A binder for this site on a virulence factor domain-containing protein from Alphaproteobacteria had to satisfy two kinds of chemistry at once. The target's helices and strands presented carboxylates and basic side chains alongside methionine, leucine and aromatic rings. Covering the nonpolar groups meant also drawing water away from nearby charges, which is costly unless they find partners.

The target sequence: MAKLSVLYWRDIPTLVEGRDKDGVKKVELSKRFSELVDMIAMQKGLVGTDQYLQNWKRKRLPDSDFSASQSVHDLVQEFEERYEKIRNDALTSLE

The starting minibinder, 63 residues long: QRFSRSERVRQLKREFQRLRQKLRETDDEEERSDLRAIAKHAIYILSLYGDPYLAAEFFKEFN

The predicted pose of the binder on its target:
Amino acid sequence: MAKLSVLYWRDIPTLVEGRDKDGVKKVELSKRFSELVDMIAMQKGLVGTDQYLQNWKRKRLPDSDFSASQSVHDLVQEFEERYEKIRNDALTSLE
Amino acid sequence: QRFSRSERVRQLKREFQRLRQKLRETDDEEERSDLRAIAKHAIYILSLYGDPYLAAEFFKEFN
């Protein structure tokens, strides 16, 4: 049983965390997610403001029957495969 | 929207000031962990603007 959470800026994931009886597993997504956050924040005029920081939120996901390590690995791979969709959705939010 | 390198560095310095203040205001370990992850993101962005020495200074501060 693993408890899972993801650190988001708005709808863009950046860090995946899993916790089970054996400990905590944290994995950062590839840097392109961080770059996407910066790009959207710049275009919305949020950089250097309190509102920028207010958009960082940790969201909890449904528990997993797998280990924290396996669950985090699988979730990271899923986000990396969906990067282009996440990017396109974020860009559409600018329109 | 395009900003000069110096404008981006100033924006990131303001972000670090806010992160520093929030870390002083909270004892909650989960929140502190998230603030450090947010700082790490900002450090990476600063390194892209070609100021690796300042980025290294902030890395030392937030670790």
């Amino acid at each position: 049983m693993a408890k899972l959470s993801v650190l988001y800026w708005r709808d863009i994931p950046t860090l995946v965390e899993g916790r089970d009886k054996d400990g905590v597993k944290k994995v950062e997504l590839s840097k392109r997610f961080s770059e996407l956050v910066d790009m959207i924040a710049m275009q919305k005029g949020l950089v250097g403001t309190d509102q920028y920081l207010q958009n960082w939120k940790r969201k909890r996901l449904p528990d997993s029957d797998f280990s924290a390590s396996q669950s985090v690995h699988d979730l990271v791979q899923e986000f990396e495969e969906r990067y282009e969709k996440i990017r396109n959705d974020a860009l559409t939010s600018l329109e | 929207q395009r900003f000069s390198r110096s404008e981006r560095v100033r924006q990131l310095k303001r972000e670090f000031q806010r992160l520093r203040q929030k870390l002083r205001e909270t004892d909650d370990e989960e929140e502190r962990s998230d603030l450090r992850a947010i700082a790490k993101h900002a450090i990476y962005i600063l390194s892209l603007y070609g100021d690796p020495y300042l980025a290294a200074e902030f890395f030392k501060e937030f670790n």

Every structure and outcome here was computed, by predicting a complex and scoring its interface, and none was confirmed by experiment. Each variant was made from the incumbent, the best design up to that point, and compared with it.

## Variant 1: S33D

S33D was predicted to be neutral. On the binder's second helix, Ser33 had hydrogen-bonded to target Lys26, and aspartate turned that link into a salt bridge. Two nearby packing contacts, with target Leu7 and Arg58, disappeared and may have offset any benefit. The starting design remained the incumbent.

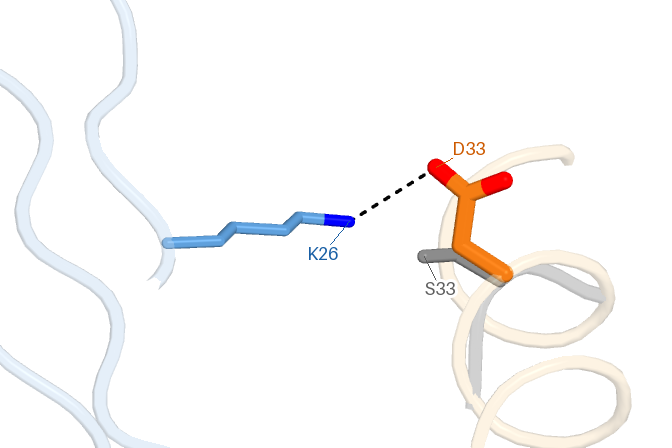
S33D beside target Lys26, with the old side chain in gray, the new one in orange and the target's residues in blue. Throughout, dashed lines are the polar contacts of just the one model drawn; the text follows the consensus of the predictions, so the two can differ.

## Variant 2: R8M

R8M brought a large predicted loss and was discarded. Arg8, on the binder's first helix, had paired with target Asp38 while lying against target Met42. Methionine preserved only the packing, suggesting that the charge mattered. Further along, binder Arg18 also lost some of its contact with target Gly48, Thr49 and Asp50.

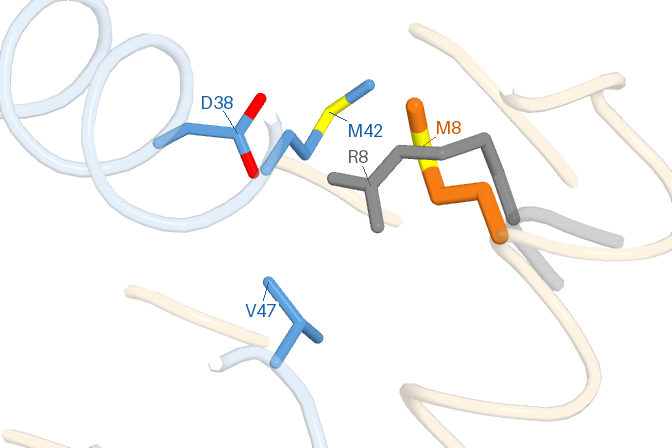
R8M with target Asp38, Met42 and Val47.

## Variant 3: Y44F

Predicted affinity hardly moved with Y44F, so tyrosine stayed. Removing the hydroxyl from this second-helix residue cost a hydrogen bond to target Glu35, but the ring still rested on target Lys31 and Glu35 and now reached Ser34 too. The hydroxyl appeared dispensable.

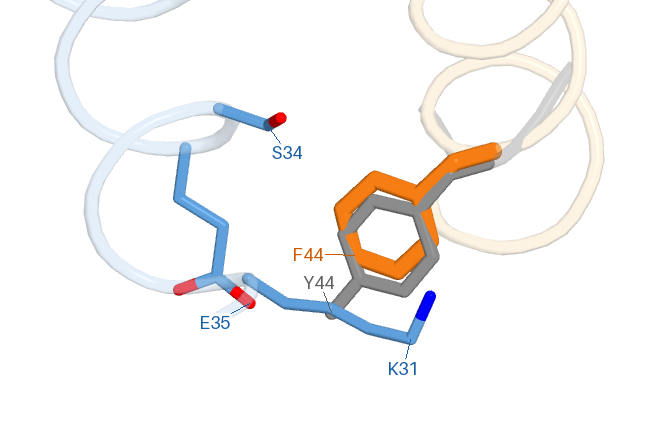
Y44F with target Lys31, Ser34 and Glu35.

## Variant 4: I38R

I38R was far inferior by the score and was dropped. Ile38, on the binder's second helix, had sat against target Trp56, whereas the arginine could not be placed reliably. A long, charged side chain plausibly suited this aromatic surface poorly, though there was no trustworthy geometry to show how.

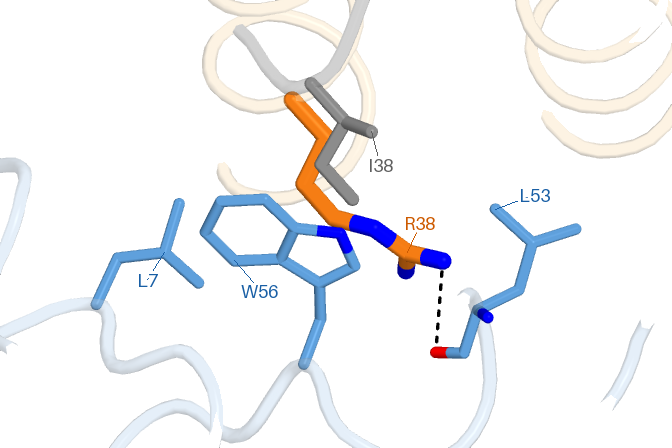
I38R with target Leu7, Leu53 and Trp56.

## Variant 5: E15I

With E15I, predicted affinity increased, and this variant became the incumbent. Both side chains at this first-helix position lay against target Tyr52, but isoleucine probably covered the ring without the cost of desolvating a carboxylate. Nearby, binder Arg14 gained contact with target Gly48, while binder Arg18 gave up its hydrogen bond to that glycine's backbone and its contact with target Thr49.

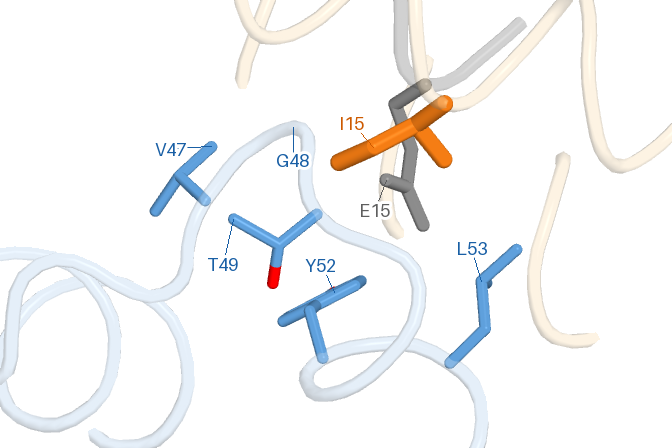
E15I with target Val47, Gly48, Thr49, Tyr52 and Leu53.

## Variant 6: F3Y

F3Y scored level with the incumbent and was not kept. In the binder's N-terminal loop, either ring leaned on target Met42, and the added hydroxyl found no partner on the target.

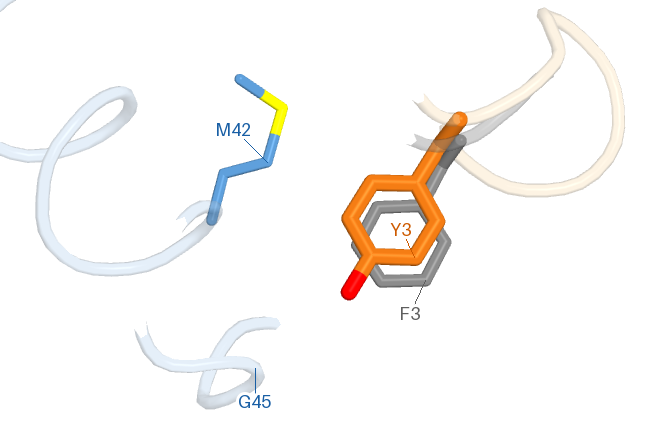
F3Y with target Met42 and Gly45.

## Variant 7: D34T

D34T gave neither a predicted gain nor a loss, and aspartate was retained. On the binder's second helix, Asp34 had touched target Leu7 and formed a salt bridge with target Arg58. Threonine offered just a hydrogen bond to that arginine. A close approach between binder Glu30 and target Glu17 also vanished, and relief of that repulsion may have compensated.

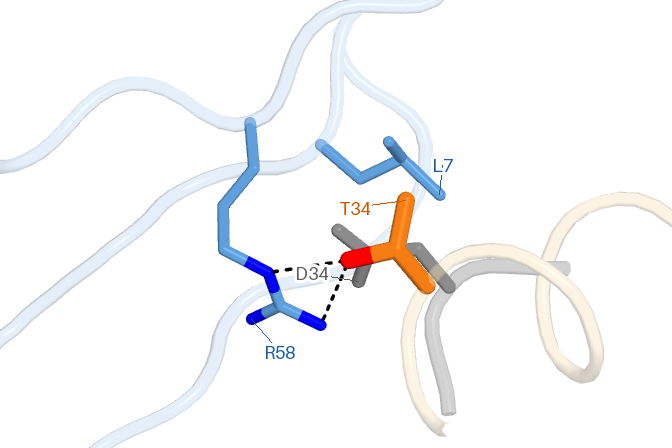
D34T with target Leu7 and Arg58.

## Variant 8: I38V

The mutation I38V was predicted to be neutral, leaving the incumbent in place. Although one carbon smaller, valine still reached target Trp56. Set beside the arginine result, this suggested that nonpolar character counted for more here than a small difference in size.

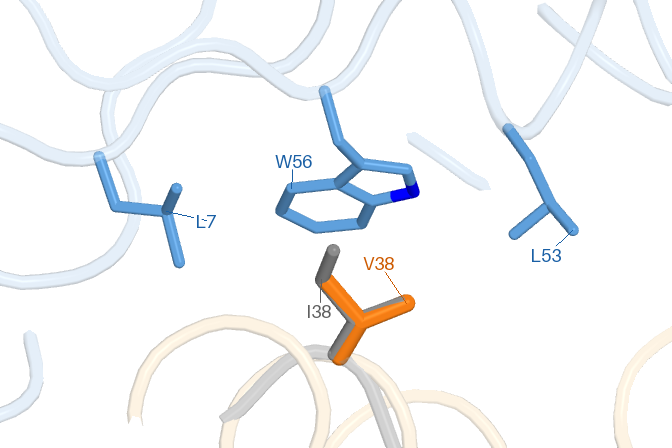
I38V with target Leu7, Leu53 and Trp56.

## Variant 9: R10E+D34T

R10E+D34T left predicted affinity about where it was, and neither mutation was carried forward. Position 10, on the binder's first helix, had no persistent contact with the target whichever charge it bore. Binder Thr34 again replaced the salt bridge to target Arg58 with a hydrogen bond and let go of target Leu7.

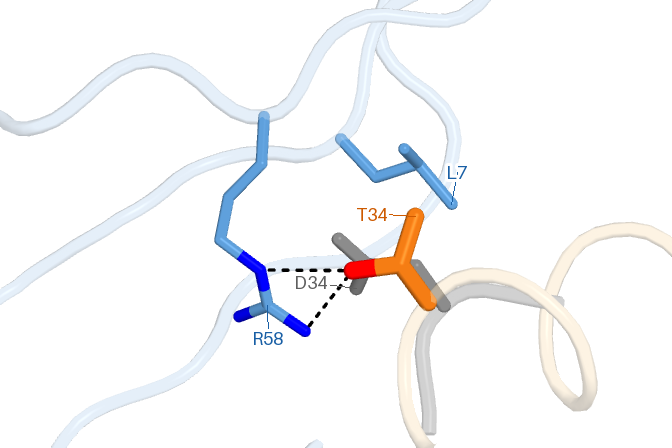
D34T from this pair, with target Leu7 and Arg58.

## Variant 10: K22R

By the score, K22R was indistinguishable from the incumbent, which stood. Lys22, on the binder's first helix, had only grazed target Leu53, and arginine made no lasting contact. Binder Arg18 recovered its contacts with target Gly48 and Thr49, to no evident advantage.

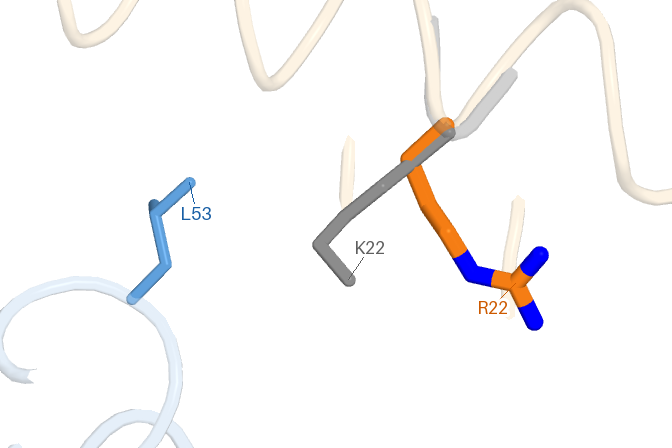
K22R with target Leu53.

## Variant 11: I45K+L48H

I45K+L48H was predicted to be strongly deleterious and was rejected. On the binder's second helix, Lys45 kept isoleucine's packing against target Asp38 and added a salt bridge, while His48 lost leucine's contact with target Glu35. Meanwhile, binder Arg8 lost its own bridge to Asp38, and binder Phe3 and Arg14 came away from target Met42 and Gly48, respectively. The lysine may have displaced Arg8 from their shared partner, but neither mutation was tested alone.

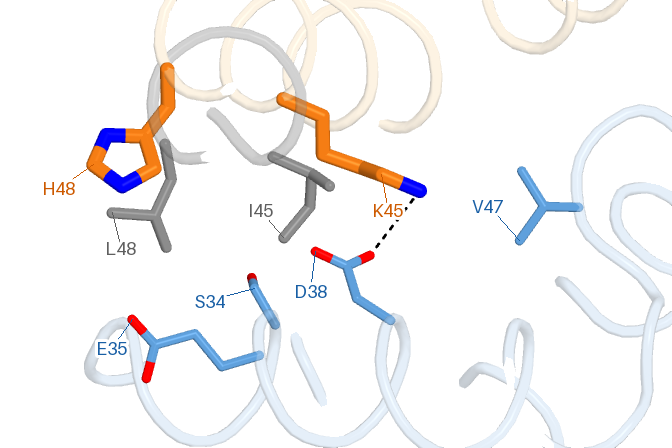
I45K+L48H with target Ser34, Glu35, Asp38 and Val47.

## Variant 12: R8K

Predicted affinity decreased with R8K, so arginine stayed. Lysine maintained the salt bridge to target Asp38 but not the packing against target Met42. Methionine had done the reverse, with a larger predicted loss. Arginine seemed to serve both purposes, with the charge probably the more important.

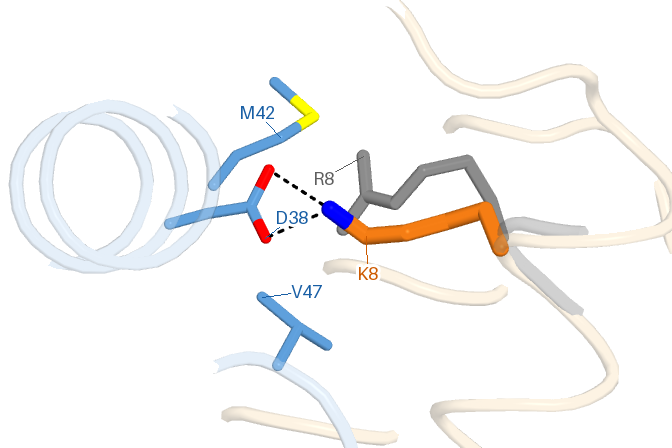
R8K with target Asp38, Met42 and Val47.

## Variant 13: F3V+R8N

F3V+R8N produced a large predicted loss and was set aside. Binder Val3 no longer held on to target Met42, and binder Asn8 merely brushed it, with no salt bridge to target Asp38. Elsewhere, binder His41 lost a hydrogen bond to target Tyr52, and binder Ile15 gained contact with target Leu53. The outcome fitted the other Arg8 replacements, so the share due to F3V remained unknown.

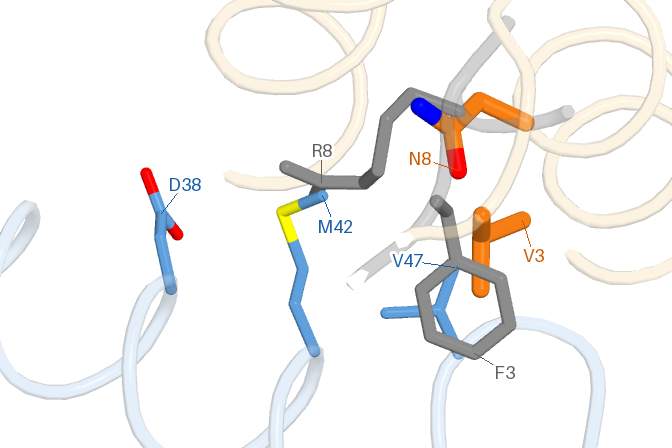
F3V+R8N with target Asp38, Met42 and Val47.

## Variant 14: K40R+L48K

K40R+L48K was superior by the score, and both mutations joined E15I in the incumbent. On the binder's second helix, Arg40 preserved lysine's salt bridge to target Glu28, though not its packing. Binder Lys48 lay against target Glu35 as leucine had and added a salt bridge, while binder Tyr49 gained packing and a hydrogen bond to the same glutamate. Binder Glu30 lost its packing against target Arg58. Fuller engagement of Glu35 was a plausible explanation, although the two mutations were never separated.

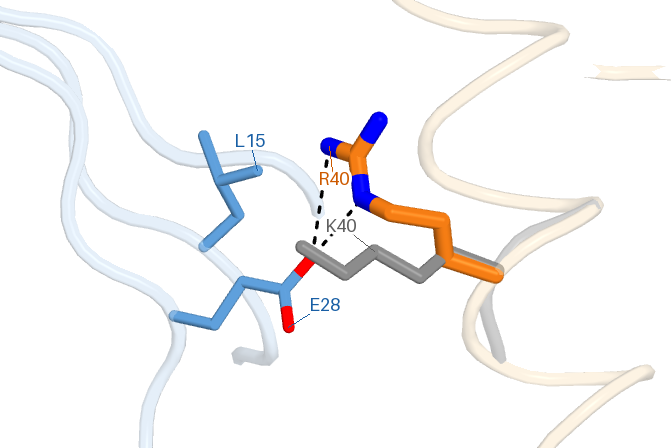
K40R with target Leu15 and Glu28.

## Variant 15: Y44H

Y44H made no appreciable difference to predicted affinity and was not adopted. Histidine reproduced tyrosine's packing against target Lys31 and Glu35, along with the hydrogen bond to the latter. Binder Tyr49 lost its contacts with that glutamate, which suggested that they were not essential.

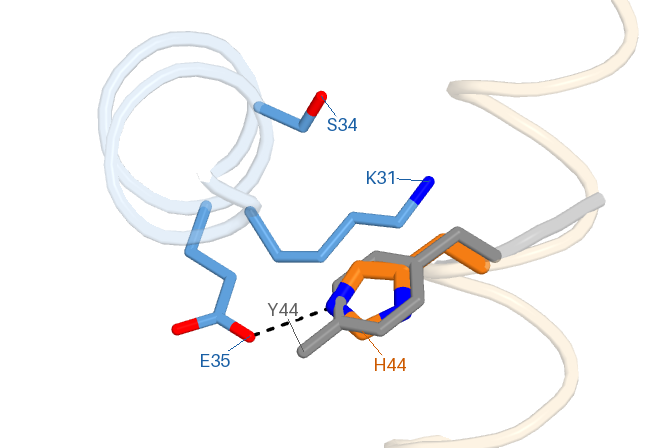
Y44H with target Lys31, Ser34 and Glu35.

## Variant 16: D34V+Y44H

Together, D34V+Y44H were predicted to be neutral, and the incumbent held. Binder Val34 rested against target Arg58 in place of the salt bridge, while binder His44 and Tyr49 behaved as in the preceding variant. Binder Glu30 picked up a bridge to target Arg19, and binder Leu19 parted from target Leu53. Once again, the charge at binder position 34 looked replaceable.

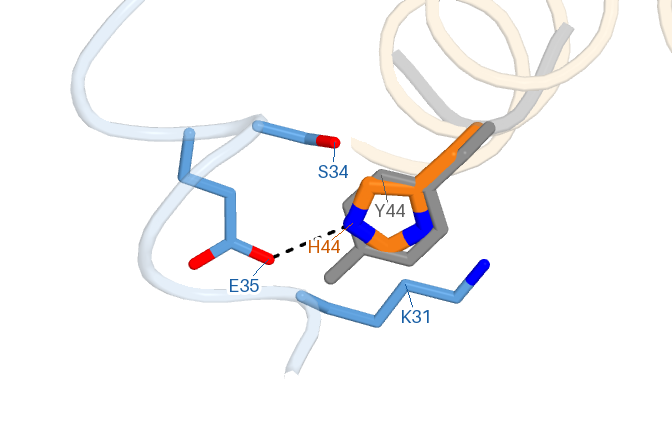
Y44H from this pair, with target Lys31, Ser34 and Glu35.

## Variant 17: D34R+R40W

D34R+R40W was inferior by the score and was not retained. Binder Arg34 exchanged the salt bridge with target Arg58 for a hydrogen bond to the backbone of target Trp56. Binder Trp40 lost the bridge to target Glu28 and found no stable substitute, although binder Ile15 gained contact with target Gly48. Since position 34 had tolerated losing its charge, the likelier causes were the missing link to Glu28, a positive charge near Arg58, or both.

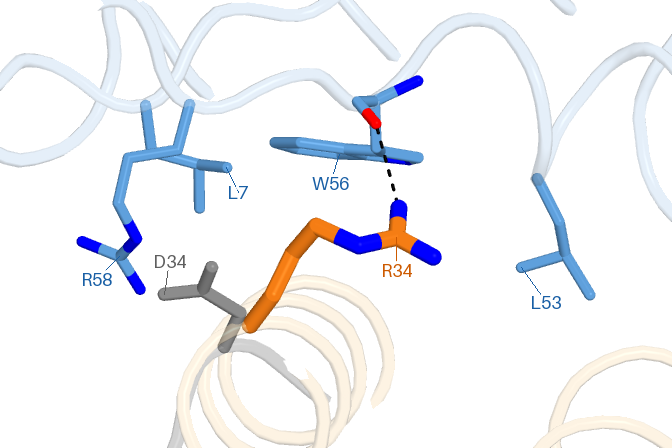
D34R with target Leu7, Leu53, Trp56 and Arg58.

## The resulting design

The best design overall was variant 14, carrying E15I+K40R+L48K. It was superior to the start by the score, and its interface was predicted with confidence.

Its sequence: QRFSRSERVRQLKRIFQRLRQKLRETDDEEERSDLRAIARHAIYILSKYGDPYLAAEFFKEFN

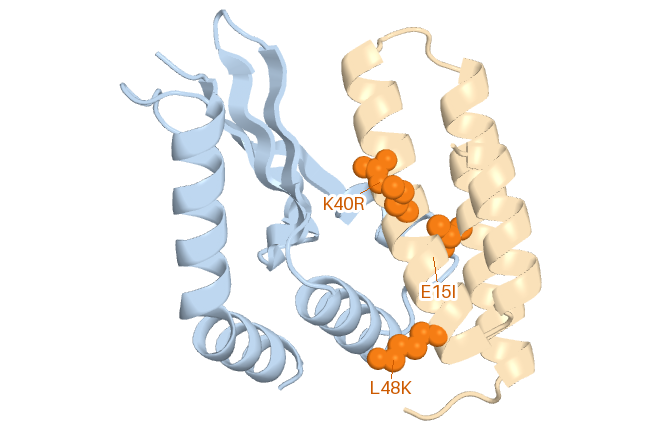
The whole final complex, with the target in pale blue, the binder in pale orange and side chains that differ from the start as orange spheres.

## What the predictions favored

The clearest preference was for arginine at binder position 8, where one side chain could pair with target Asp38 and cover target Met42. The predictions also favored branched nonpolar residues against the target's aromatic rings: isoleucine at binder position 15 for Tyr52, and isoleucine or valine at binder position 38 for Trp56. Binder Arg40 and Lys48, favored as a pair, supplied positive charges for target Glu28 and Glu35.

There was more freedom elsewhere in the binder. Position 3 accepted phenylalanine or tyrosine, position 44 either of those or histidine, and position 34 aspartate, threonine or valine.

The predictions argued against replacing binder Arg8, even with lysine, and against arginine at binder position 38. Less certainly, because the mutations came in pairs, they discouraged a lysine at binder position 45 that might compete for target Asp38, a positive charge beside target Arg58, and leaving target Glu28 unpaired. An added salt bridge was no guarantee of a predicted gain, and was best judged together with the contacts lost around it.